# Side-chain changes in a minibinder against a C_GCAxxG_C_C family protein

The target was a C_GCAxxG_C_C family protein from Chloroflexota.

Target sequence: MGDLQSFKAATVLAGGVARRGETCGALLGALMGLGLASGREKMEDTGQYRQAMEPAQRIAQRFQEEIQARFDTELPGDTTLCRDLQAAIYGRGYDMNNPDDYKAFLEAGGHSDKGCPLVCGIAARVAGEELIE

Starting binder sequence: NNEDKLSKKEQKLEMADFLEDVLNVTLDFVKENKGNFSNFELVVHIVKWVDERSDKISEKSKTLLLIAIIVFLSLGNVTDFILFIKQVIKQFRR

Predicted structure:
């Protein structure tokens, strides 16, 4: 099991990288977990870098595809940005640093079993399936 | 080792069983502390529980848990974490 340092490091990636609506925190979490298990331990280990990057790229692609399928929506390009996912799922993006936006996010079902927990479940499942394959 | 001998379905079921154990550990911790704890305290509790049993848990299950815990930090509350773990269990048991 990893130590607590990786959990501390992940804190600031919440809300789409420092709450900026950038890359989805669920996807980042899945990729960080994969990296802790199979990432390189030395900068010169380009072989391990490539081996870890292959499933990471598949996880990101499958995550995006599964979001489109599960929420019956289309995402622009190959985006995994939190604001783009919110726009597709809820009809708008939310500024999590704005108290009114946060309240609107909650009322739209952001913490329901059809909201962020489902998005996180998809990320974890896709990553978990790559561990098996 | 164990993962290499199991079919894909068997590995998913093993991971789901492990996550159910984690879910029960989480629910017990919530009950014992009457909801009075930080997210970090819960994470430390789960990690310690796993470390005590490390030789009985596959490396892939440990990796899945790492993924789940880091994703938990994005959720920010225990109720969402519980719902999320339940969804992963359900999906792996399908």

Every structure and outcome here was predicted by computer, and none was measured at the bench.

## M15Y/V71Y/L73F/Q91T

The mutant M15Y/V71Y/L73F/Q91T ranked worse than the starting design, which remained the incumbent. Originally, binder M15 lay against target I132, V71 against A26, G29 and C120, and L73 against F7, while Q91 hydrogen-bonded to R125. The mutant could not be placed reliably on the target, so its contacts offered no explanation.

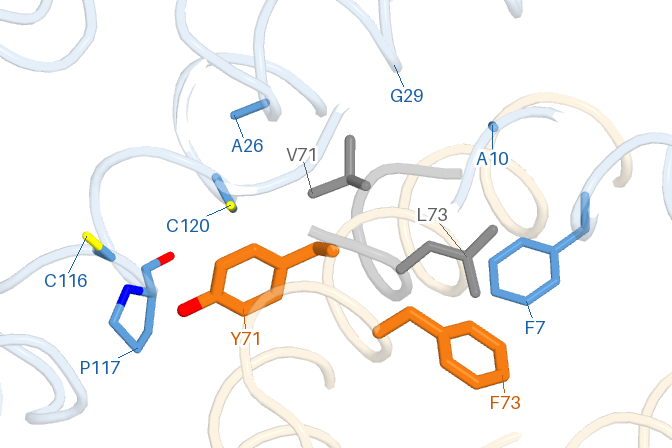
V71Y and L73F near target F7, A26, G29 and C120, with old side chains gray, new ones orange and target residues blue. Dashes in these pictures mark polar contacts in a single prediction; only those that persist from model to model count as bonds in the text.

## V71I/D80M

V71I/D80M was predicted to improve binding greatly and became the incumbent. In binder helix 3, I71 kept target G29 and C120 and traded A26 for A124. In helix 4, M80 gave up aspartate's hydrogen bond to target H111 but still rested on H111 and P117. That patch may prefer a nonpolar chain to a partly buried charge, although neither change was tested alone.

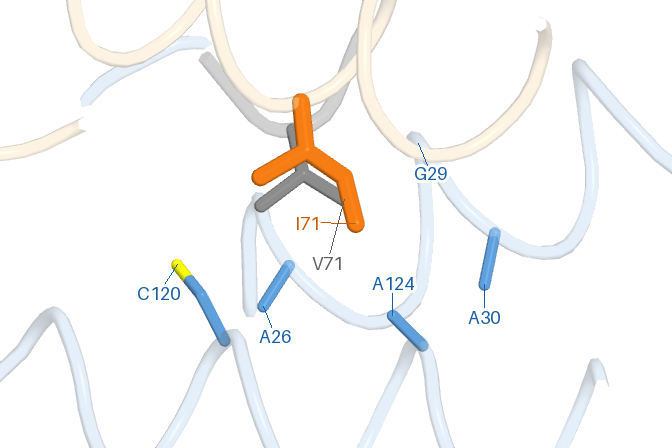
V71I beside target A26, G29, C120 and A124.

## L73G/G76E

L73G/G76E ranked better and was carried forward. Glycine at binder position 73 only grazed target F7, where leucine had packed. Loop position 76, previously without a lasting contact, now formed a salt bridge with target R19 and leaned on H111. These additions, with new helix 2 contacts to target L4 and K8, may have outweighed the lost packing.

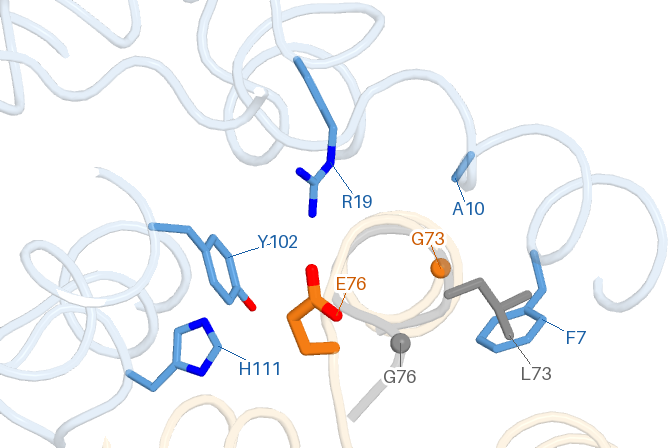
L73G and G76E with target F7, R19 and H111.

## I71A/F92N

I71A/F92N was computed to be strongly unfavorable and was dropped. In the incumbent, I71 touched target A26, G29, C120 and A124, but alanine held none of them. Binder F92 had covered target R125 and G128, whereas asparagine merely brushed R125. Removing hydrophobic packing at two sites probably accounted for the decline.

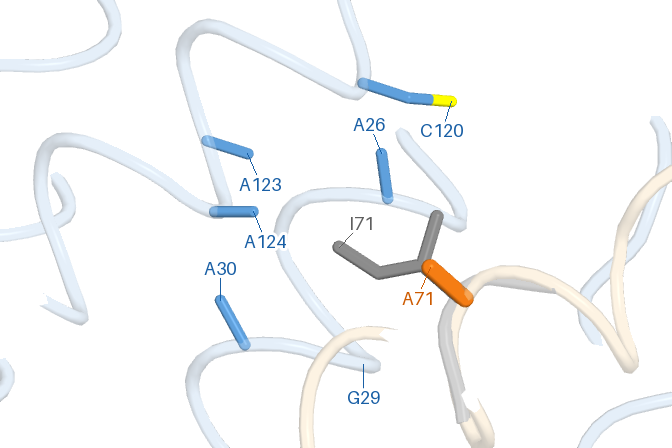
I71A facing target A26, G29, C120 and A124.

## M80F/F92H

M80F/F92H ranked far worse than the incumbent. Binder F80 met the same target residues as methionine (H111, C116 and P117), while H92 kept R125 but lost G128. Binder L83 also left target S112, and Q87 lost its hydrogen bond to the D113 backbone. A rigid ring at 80 may have shifted helix 4, or the more polar histidine may have been responsible.

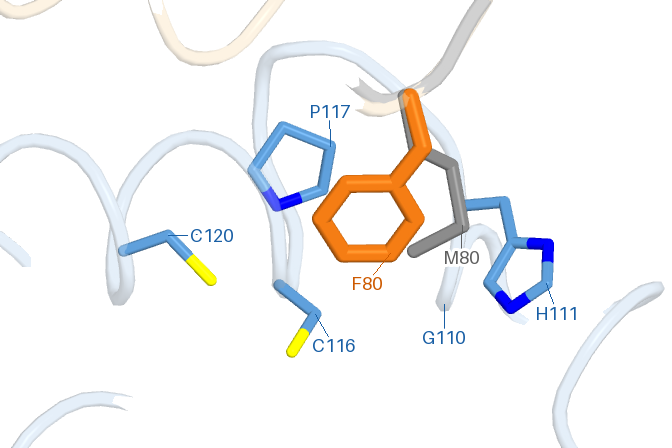
M80F against target H111, C116 and P117.

## V44I/I71Y

V44I/I71Y was predicted to impair binding severely. Binder position 44 touched target L4 either way. Y71 retained isoleucine's partners and added hydrogen bonds to the target backbone at A26 and A30, but binder I67, S74 and L75 each lost packing. The bulky ring plausibly wedged helix 3 out of position, at a cost the hydrogen bonds could not repay.

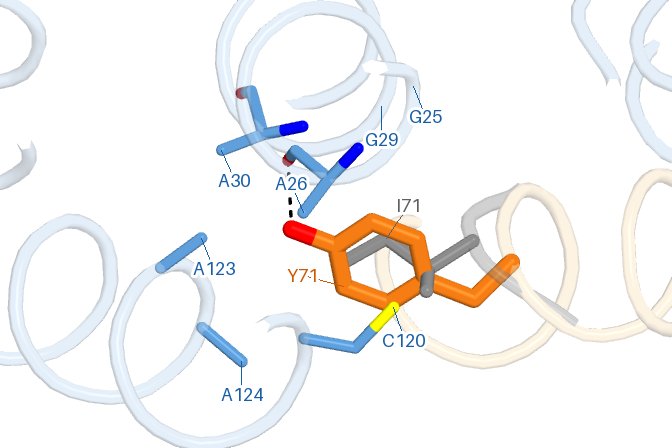
I71Y among target A26, G29, A30 and C120.

## Q87E/F92L

Q87E/F92L was predicted to be harmless but no better, so the incumbent stayed. Binder E87 exchanged a hydrogen bond to the target D113 backbone for a salt bridge with R70, while the bridge from binder E76 to target R19 disappeared. L92 kept target R125 without G128, and binder V88 also reached R125. Gains and losses apparently balanced.

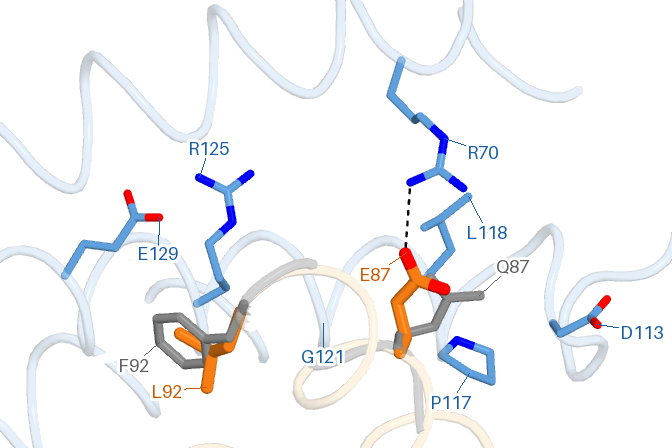
Q87E and F92L with target R70, D113 and R125.

## I69S/L75F

I69S/L75F ranked worse. Binder I69 had rested on target F7, which the small, polar serine scarcely reached. F75 touched target C120 just as leucine had. Weaker cover of F7 is a reasonable explanation, though a poor fit of the new ring could not be excluded.

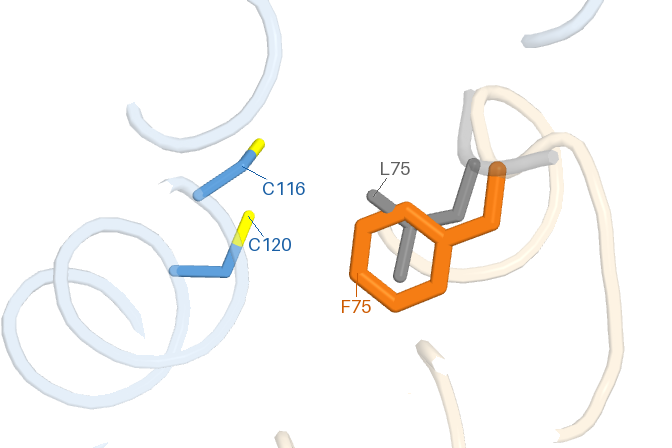
L75F near target C116 and C120.

## V43R/L64E/V88A/F92L

V43R/L64E/V88A/F92L was computed to be unfavorable. Binder R43 kept target L4 and F7 and hydrogen-bonded to the backbone of G2 and D3, while E64 bonded to that of G128. However, A88 largely withdrew from target G121, and L92 lost G128. The new polar bonds perhaps failed to compensate for thinner packing and for stripping water from charged groups.

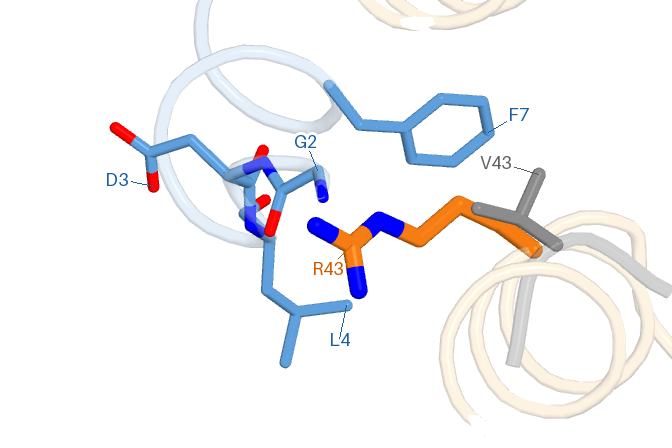
V43R beside target G2, D3, L4 and F7.

## I70L/S74A

I70L/S74A ranked level with the incumbent and was not kept. Binder L70 preserved the contacts with target S6, G29 and M32, and A74 stayed against L13. This suggested that position 70 tolerated different branching and that the serine hydroxyl was dispensable.

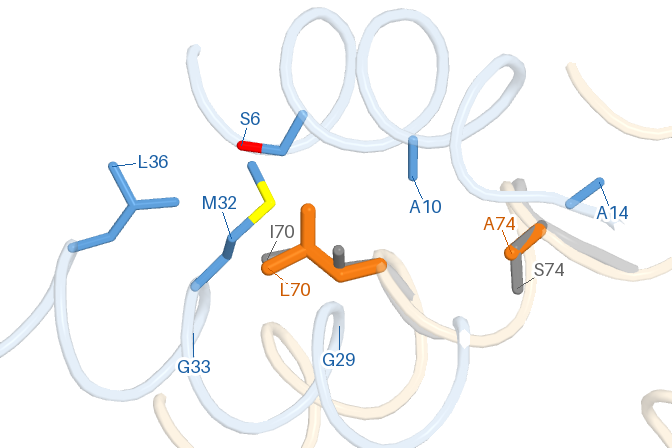
I70L and S74A with target S6, A10, G29 and M32.

## I71V/S74T

I71V/S74T was computed to be neutral, leaving the incumbent in place. Binder V71 lost target A124 but kept A26, G29 and C120, and T74 moved from target L13 to A10 and G25. Since restoring valine cost so little, D80M may have supplied most of the earlier large gain, unless threonine compensated here.

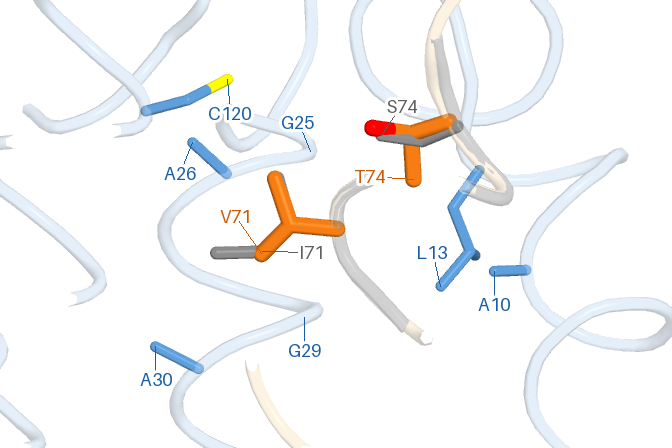
I71V and S74T near target A10, G25, G29 and C120.

## E3F/K8R/V44K/F92L

E3F/K8R/V44K/F92L was predicted to be helpful and became the incumbent. Binder F3 reached target I132, whereas glutamate had made no stable contact. R8 stayed on I132, replaced a salt bridge to target E133 with a hydrogen bond to the E129 backbone, and approached the like-charged R62. K44 still touched target L4, and L92 kept R125 but not G128. With binder K60 also meeting I132, fuller burial of that hydrophobic side chain may have helped, but no single change could be credited.

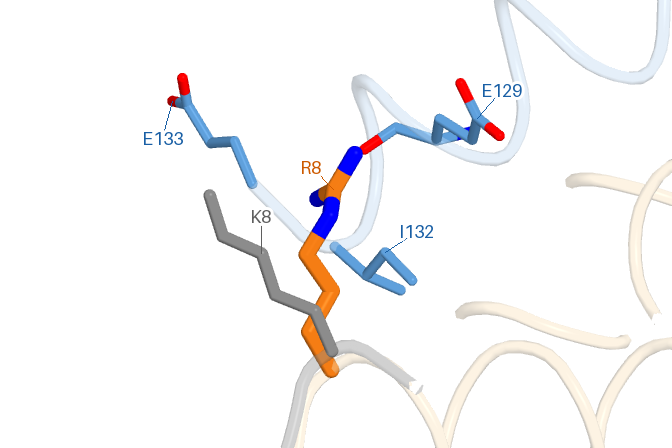
K8R beside target E129, I132 and E133.

## I67Y/V88G

I67Y/V88G ranked worse than this new incumbent. Binder Y67 kept target A30 and G33 but left A124 for L34, A127 and L131. Valine at 88 had packed against target G121 and R125, whereas glycine only skimmed G121. Crowding by the ring, lost packing or glycine's tendency to destabilize helices could each have contributed.

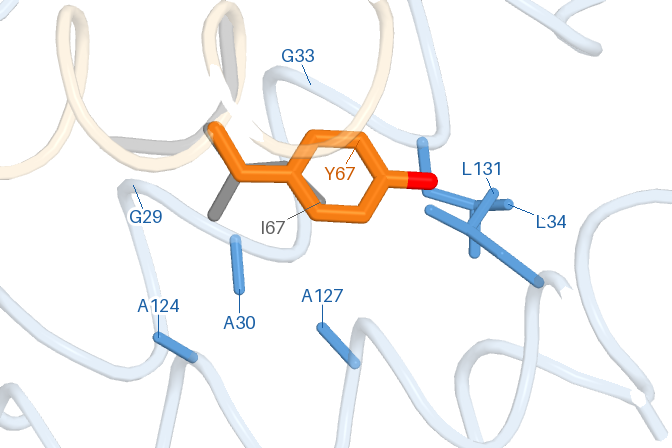
I67Y among target A30, G33, L34, A124 and L131.

## K12F/M80T

K12F/M80T was predicted to be very harmful. Binder F12 still lay on target E129 and I132 but could not form lysine's salt bridge with E129. The short T80 retained only target P117, losing H111 and C116. Both the charge pair and methionine's reach may have mattered.

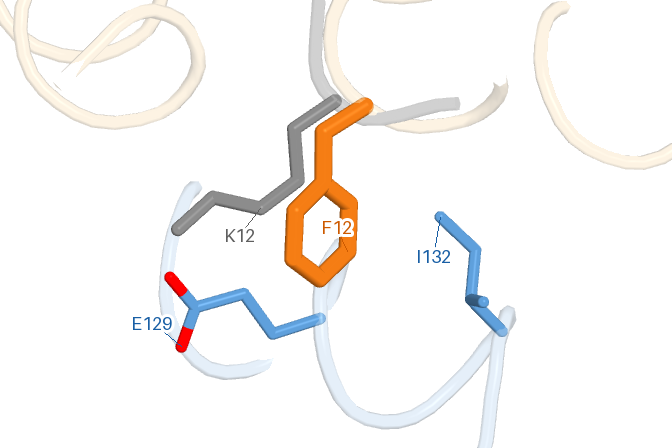
K12F against target E129 and I132.

## Q11Y/L66F/G73S/L83T

Q11Y/L66F/G73S/L83T was predicted to impair binding. Binder Y11 stayed on target I132, F66 added S6 and M32, and S73 hydrogen-bonded to the target backbone at F7 and T11. Meanwhile, binder T83 lost target S112, F3 lost I132 and L75 lost C120. These mixed shifts did not clearly explain the result.

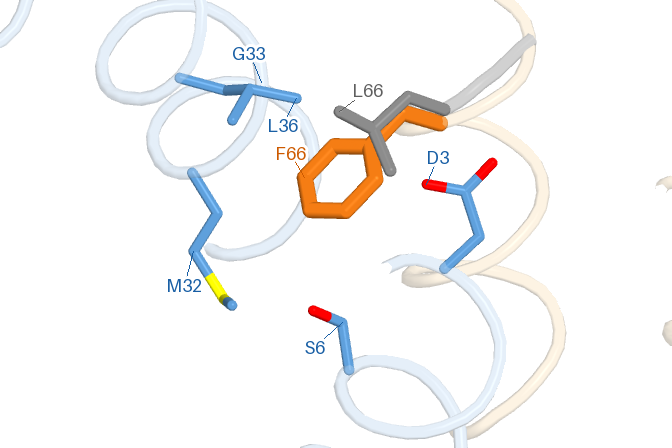
L66F with target D3, S6, M32, G33 and L36.

## K60Y/F84Y

K60Y/F84Y ranked worse. Binder Y60 remained against target L131 and I132 but lacked lysine's hydrogen bond to the L131 backbone. Y84 held target P117 and C120 while losing G121 and A124. Its added hydroxyl may have suited that close, nonpolar surface poorly, although the lost bond was another candidate.

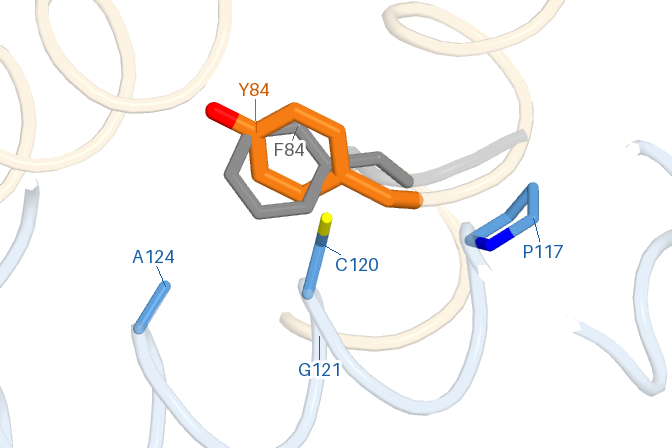
F84Y facing target P117, C120, G121 and A124.

## L66Q/E76K

L66Q/E76K left predicted binding about unchanged and was not adopted. Binder Q66 kept target L36, lost D3 and G33, and gained a hydrogen bond to S6. K76 touched target H111 as glutamate had. The incumbent had already lost the salt bridge to target R19, which may explain why reversing the charge was tolerated.

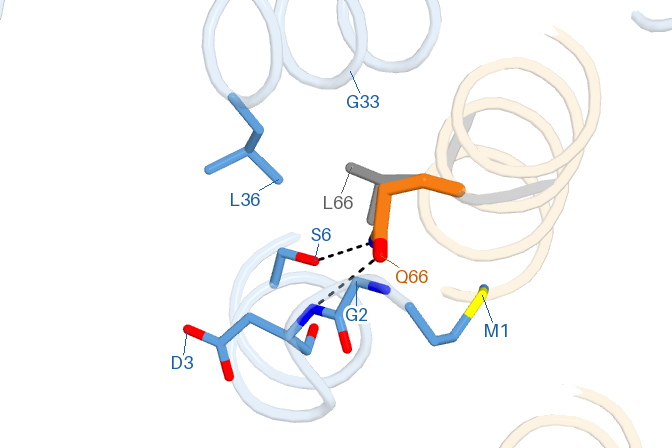
L66Q near target D3, S6, G33 and L36.

## F40L/I70T/I71F/F72I

F40L/I70T/I71F/F72I was computed to be highly unfavorable. Binder L40 lost target F7 and K8, and T70 lost S6 and M32 while hydrogen-bonding to the G29 backbone. F71 added target A30, and I72 stayed on F7. Reduced packing and another ring at 71 were both plausible causes.

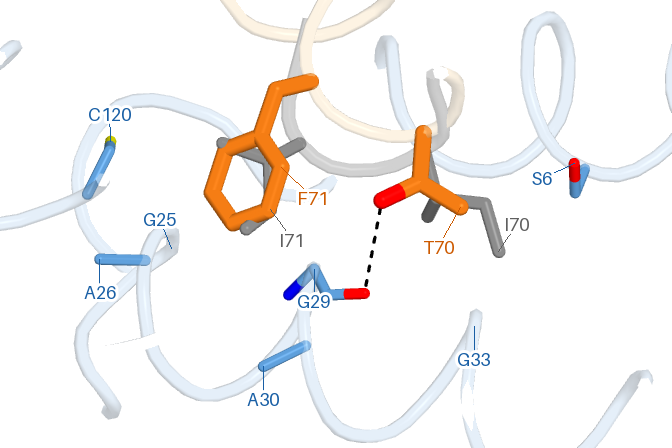
I71F and I70T with target S6, A26, G29, A30 and C120.

## The best design and what the target favors

The overall best carried E3F/K8R/V44K/V71I/L73G/G76E/D80M/F92L and ranked far better than the start.

Final binder sequence: NNFDKLSRKEQKLEMADFLEDVLNVTLDFVKENKGNFSNFELVKHIVKWVDERSDKISEKSKTLLLIAIIIFGSLENVTMFILFIKQVIKQLRR

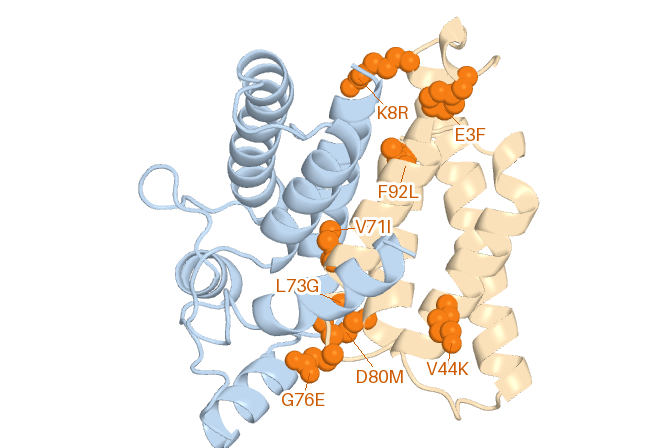
The final complex, with the target pale blue, the binder pale orange and side chains that differ from the start as orange spheres.

The predictions favored a hydrophobic face on binder helices 3 and 4, fitted against small target residues such as G29, G33, C120, G121 and A124. That meant isoleucine at 67, isoleucine or leucine at 70, isoleucine or valine at 71, phenylalanine at 84 and valine at 88. Flexible methionine at 80 suited target H111, C116 and P117.

Around this core, the best design placed F40 and V43 on target L4 and F7, F3 on I132 and L92 on R125. It also kept K12 paired with target E129 and K60 bonded to the L131 backbone. Binder positions 66, 74 and 76 allowed some variation.

Because changes came in groups, the warnings are inferences. The predictions argued against aromatic rings or alanine at 71, aspartate, threonine or phenylalanine at 80, and polar residues at 92. They generally favored preserving snug nonpolar packing over adding hydrogen bonds at its expense.